Mutating a minibinder against a Hint domain protein

The target is a Hedgehog/Intein (Hint) domain-containing protein from Micromonospora.

Target sequence: MDIERWAWAGQERFPGFCFTFVQDRDPGTVAAAVGADSLTVLTLIEAEEAHPISKPGALLRFGTYGQGVFCFEDRAPIANREPAITRLAQGTRLLQVTKSGDGMVVVREVVDGRKVQLFEPGEAVYVDGPLRPRVAALLPEHSRIVAALAVVADEVGADLDRATLDGPLATALSMLNERASR

Starting binder sequence: MYKVDRLFYDFGLDVAKDKFKLPDDKETINKIEDEFYKLREEFQKKNGRMTTLKEAVDVMFEAVKEVL

This is the structural model for those sequences.
Amino acid sequence: MDIERWAWAGQERFPGFCFTFVQDRDPGTVAAAVGADSLTVLTLIEAEEAHPISKPGALLRFGTYGQGVFCFEDRAPIANREPAITRLAQGTRLLQVTKSGDGMVVVREVVDGRKVQLFEPGEAVYVDGPLRPRVAALLPEHSRIVAALAVVADEVGADLDRATLDGPLATALSMLNERASR
Amino acid sequence: MYKVDRLFYDFGLDVAKDKFKLPDDKETINKIEDEFYKLREEFQKKNGRMTTLKEAVDVMFEAVKEVL
């Protein structure tokens, strides 16, 4: 397990994000589950120019790993909310790592709509499972976000790095906010 | 900038589903959301700091009990 490939996740350049891994799916199915009708292949720089941080809405970037799809969101995330969680995990396995701007980290696993694991590394356990002790074994040597991503990526067999995120990925600009009026 | 308060709400609601039979109608869910934010603000005023994520789960449980 190459833990150092995730060191970028602790940088102030990425103050908060949602990183979702869905097994046994294709990008079109995953995009549909989050309500993304149209995808444009963009680099990270191109995506940020098209959806600057001051613009409202989600910025979703999709790629493949083995038999699965990942979705990276560093704008108003959709994939860590219902109904997206349930739709994404329908008939398959979803693993997800969320980082907030104040450094909170949440690890979630959902299988066919059922919560299997849910915890904050080093802080709290809500639904315990085998990922928690694996993440804990890397603390405090590694930050919570780096440890969580390293373990989750190893678990799903996602061999990706910062260059994967910088390069061209299928990108959706989404204004989907079911509670925008509130 | 990400809305940290929304993360607390979404997470708390997700955990509350394990403890309560939550309704699926928008009106009731919106009342729970309103109560959650109200109680979380009251927590901040009383304690001089905002909730942790675990404390937000407790606040959500209170909000659900108040509405249901």

Nothing here is measured; every structure and every outcome is a computed prediction.

The first design carries R6W and L53V. In the starting binder, our initial baseline, R6 on helix 1 sits near the like-charged target R81, and L53 on helix 3 rests against target M104 and E120. Were the binder to take on both mutations, the predicted result would be a large loss of binding. No reliable pose emerges, so the cause is unclear, and the baseline stays.

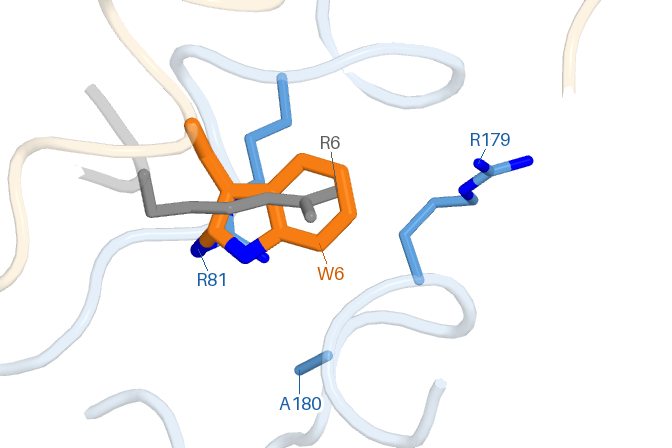
R6W near target R81, R179 and A180, with the old side chain gray, the new one orange and target residues blue. Dashes in these pictures mark polar contacts in a single prediction; the text follows the consensus of the predictions, so the two can differ.

Next come R6K, again beside target R81, and E33A, at a helix 2 position that grazes target R179 and R182. The computed verdict is roughly neutral for binding, and neither is kept. K6 now lies against R81 and A33 against R182. Lysine preserves the positive charge, so any repulsion from R81 probably persists.

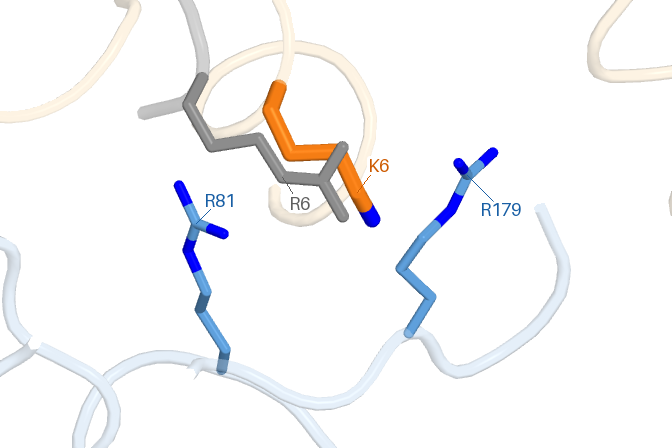
R6K with target R81 and R179.

V15W and N30Y enlarge two side chains: V15 on helix 1 touches target Y126, and N30 on helix 2 touches target R182. The predicted effect is that binding gets weaker, so both are dropped. The binder's placement is uncertain, though the large rings may crowd sites that accommodate smaller residues.

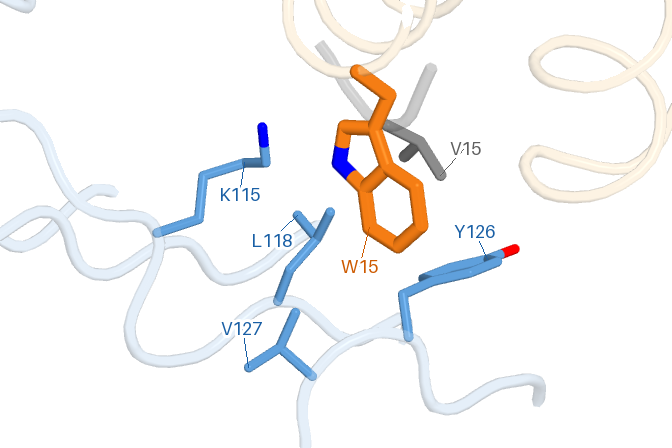
V15W among target K115, L118, Y126 and V127.

Now consider L7R and F8I on helix 1. L7 brushes target N80, T98, S100 and M104, while F8 leans on M104. With this pair, modelled binding would fall sharply, and the baseline stands. There is no dependable structure to inspect; a positive charge near target R81 and the loss of an aromatic ring are both possible causes.

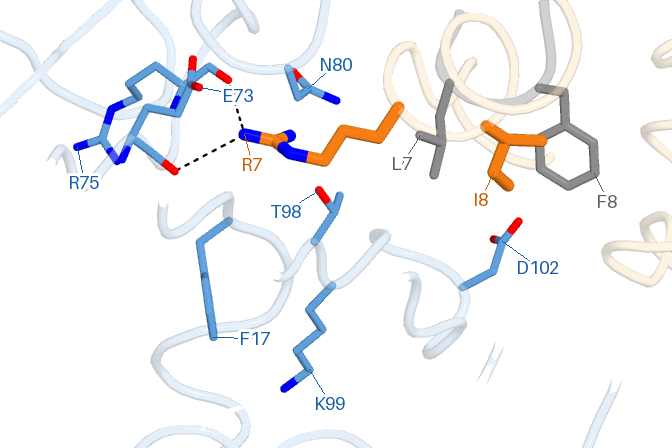
L7R and F8I with target residues including R75, N80, T98 and D102.

D10N and F11Y also lie on helix 1, where D10 meets target R81 and F11 nestles against V106, L118 and Y126 on the target's strands. The predicted verdict is strongly destabilizing for binding, and the pair is discarded. The new contacts cannot be trusted, but the design removes a negative charge beside an arginine and brings a hydroxyl to a largely nonpolar patch. Either could be costly.

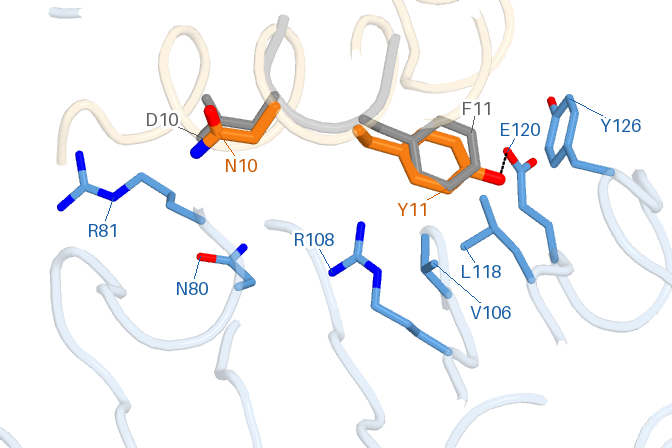
F11Y and D10N facing target R81, V106, L118, E120 and Y126.

The next design combines D14P and K17R on the same helix. D14 forms salt bridges with target R108 and K115, has a backbone hydrogen bond with K115, and sits near the like-charged target E82, which K17 just reaches. Binding is expected to get much weaker, so neither is retained. No convincing pose is found. Proline cannot make salt bridges and tends to break helices, which offers a plausible explanation.

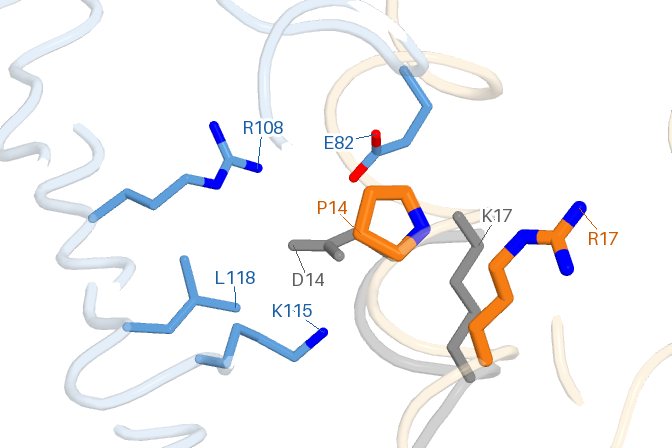
D14P and K17R, laid onto the baseline pose, with target E82, R108, K115 and L118.

Y2F and F11D alter two aromatic residues. Y2, in the binder's opening loop, hydrogen bonds to the backbone of target G16 and contacts D74, R75, A76 and P77; F11 covers target V106, L118 and Y126. Adopting them would bring a predicted loss of binding, so we keep the baseline. The pose is unresolved, but burying a carboxylate against nonpolar side chains is generally unfavorable and may contribute.

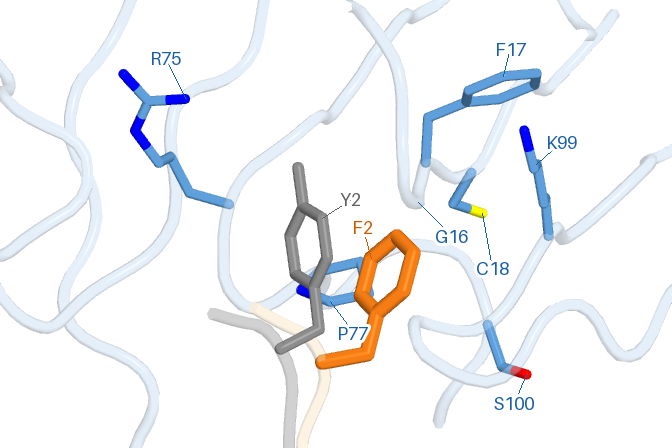
Y2F near target G16, F17, R75, P77 and S100.

Take V4D and L7Y together. V4, in the opening loop, only skims target D102 and M104, and L7 lightly touches target N80, T98, S100 and M104. The computed verdict is strongly stabilizing for binding, and this design becomes the baseline. D4 makes a salt bridge with target R81, while Y7 lies against R81 and M104. Binder K3 also gains contact with target S100 and a salt bridge with D102, and binder R6 trades its closeness to R81 for closeness to R182. Binder F8 loses M104, and D14 loses its bridge to R108. Two marginal positions seem to have become useful, although we cannot divide the credit.

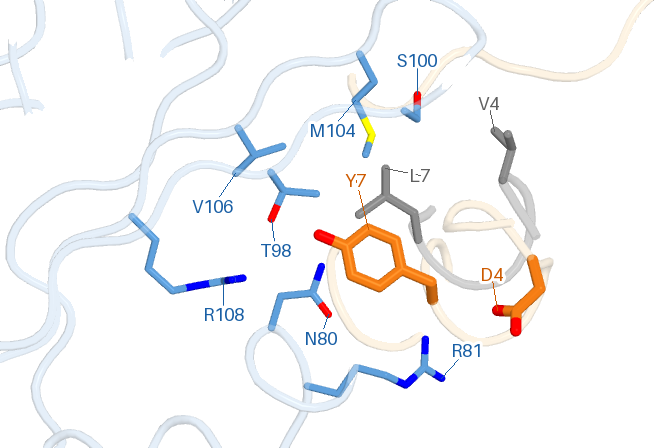
L7Y and V4D with target N80, R81, T98, S100 and M104.

On this baseline we examine D10N and L53F. D10 now only grazes target R81 and R179, and L53 still meets target M104 and E120. The expected effect is far weaker binding, and both are set aside. Without a reliable pose, contacts offer no explanation. D10N has appeared in two poor designs, but never alone.

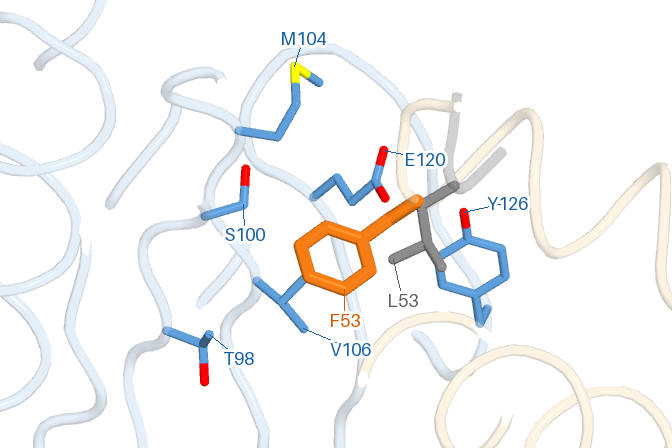
L53F beside target M104, V106, E120 and Y126.

Y7L restores leucine where Y7 contacts target R81 and M104, and F61L changes a helix 3 residue with no consistent target contact. Were both made, predicted binding would drop steeply, so Y7 and F61 stay. The complex is not confidently modelled. Losing the tyrosine's broad surface may matter, but F61L could also disturb the binder's own packing.

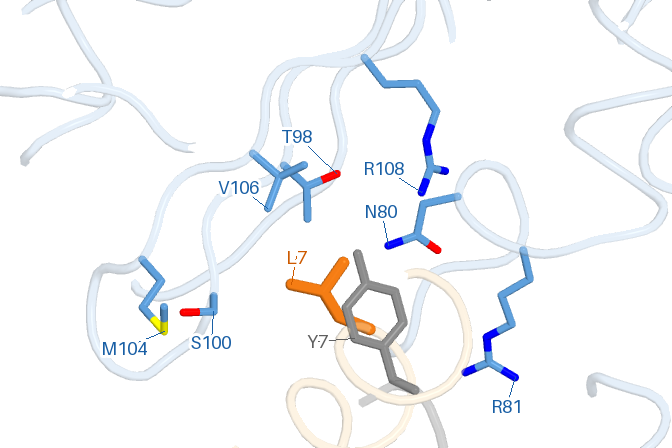
Y7L near target N80, R81, S100 and M104.

Y2F and F11Y remove a hydroxyl from one ring and add it to another. In the baseline, Y2 touches target G16, P77 and S100, and F11 touches target V106, L118 and Y126. The modelled verdict is strongly destabilizing for binding, and the baseline holds. The pose shifts: F2 meets target F17, P77, T98 and S100, while Y11 meets M104 and V106 and hydrogen bonds to E120. Binder D14 regains R108, and binder T52 and L53 reach D102, but K3 loses S100 and D102. The new hydroxyl may draw the ring away from L118 and Y126, at a cost the added contacts do not repay.

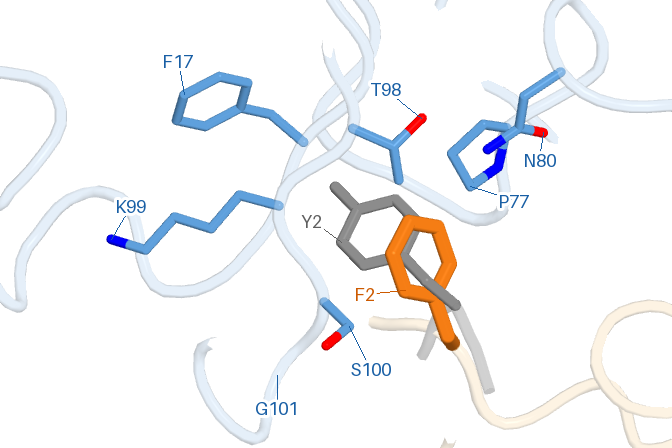
Y2F among target F17, P77, T98 and S100.

F11W enlarges the ring that sits on target V106, L118 and Y126, and K54R replaces a helix 3 lysine touching target A124. Binding is predicted to get much weaker, and neither is carried forward. No trustworthy pose results. Tryptophan may fit this patch less well than phenylalanine, though its effect is not separated from the arginine's.

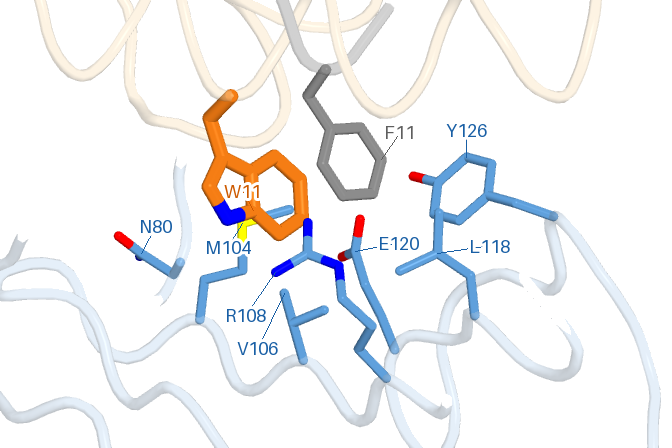
F11W with target M104, V106, L118, E120 and Y126.

Another design pairs Y7L with F11Y, changing the ring on target R81 and M104 and the ring on target V106, L118 and Y126. The computed result would be a large loss of binding, so both are rejected. In a shifted pose, L7 touches target S100, and Y11 keeps V106 and L118 but gives up Y126 and hydrogen bonds to E120. Binder D14 recovers R108, yet K3 and D4 lose their salt bridges. Twice, then, the bond to E120 accompanies a displaced binder, suggesting that it competes with contacts made by the opening loop.

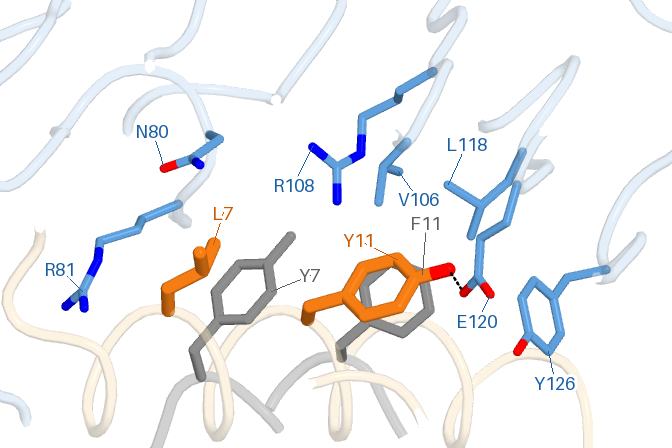
F11Y and Y7L with target R81, V106, L118, E120 and Y126.

K3R and L53I each preserve the type of side chain. K3 touches target S100 and forms a salt bridge with D102; L53 rests on target M104 and E120. The predicted verdict is strongly destabilizing for binding, leaving the baseline unchanged. I53 keeps the same partners, whereas R3 has no lasting contact with the target. That points to the lost lysine interactions, although a cost from placing a beta-branched residue in helix 3 cannot be excluded.

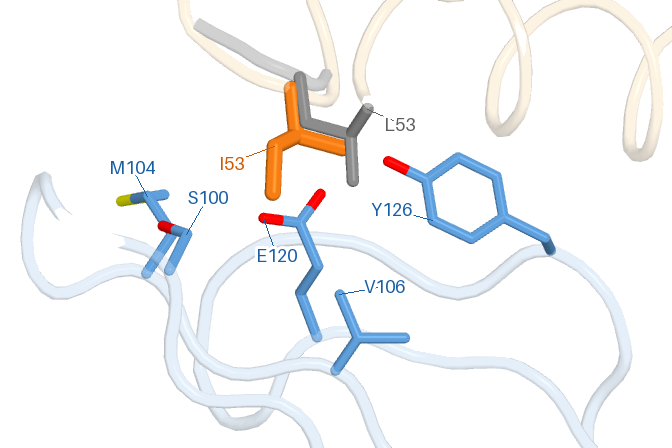
L53I beside target M104, V106, E120 and Y126.

Y2W changes the loop residue touching target G16, P77 and S100, and K65E reverses a helix 3 charge with no consistent target partner. The expected effect is that binding gets stronger, and both enter the baseline. W2 spreads across target A76, P77, T98, S100 and M104 and forms a backbone hydrogen bond with R81, while binder K3 adds a hydrogen bond to S100. E65 still has no partner. The larger ring is therefore the likelier contributor, though a longer-range charge effect remains possible.

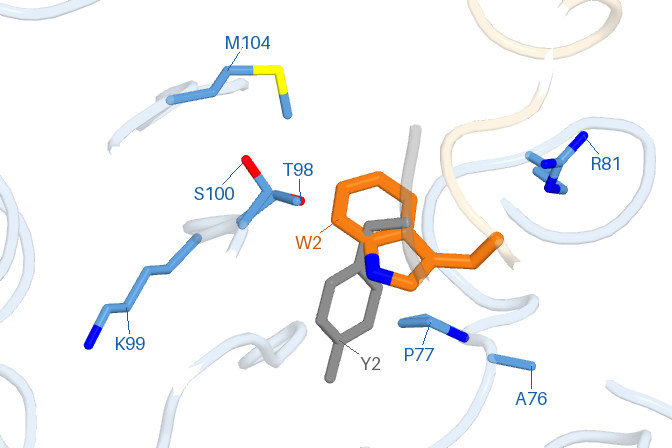
Y2W among target A76, P77, R81, T98, S100 and M104.

The best design overall carries Y2W, V4D, L7Y and K65E. It is predicted to bind far better than the start, with a confidently modelled interface.

Final binder sequence: MWKDDRYFYDFGLDVAKDKFKLPDDKETINKIEDEFYKLREEFQKKNGRMTTLKEAVDVMFEAVEEVL

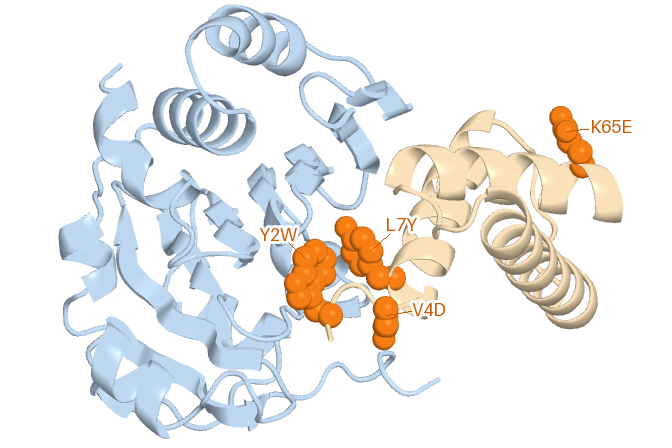
The final complex, with the target pale blue, the binder pale orange and side chains that differ from the start as orange spheres.

For this target, the predictions favor a binder whose N-terminal end is closely engaged: a large aromatic at position 2 against target P77 and its surroundings, lysine at 3 for target D102, an acidic residue at 4 for target R81, and tyrosine at 7 across R81 and M104. Farther along, they favor keeping phenylalanine at 11 on target V106, L118 and Y126, and leucine at 53 on target M104 and E120. Binder D14 and D18 pairing with target K115, K54 touching A124, and V15 and V57 touching Y126 complete the modelled interface.

Because the mutations come in pairs, warnings about any single one are tentative. Still, the predictions argue against a more polar or larger residue at binder position 11, arginine at 3, leucine or arginine at 7, proline at 14, and valine, isoleucine or phenylalanine at 53.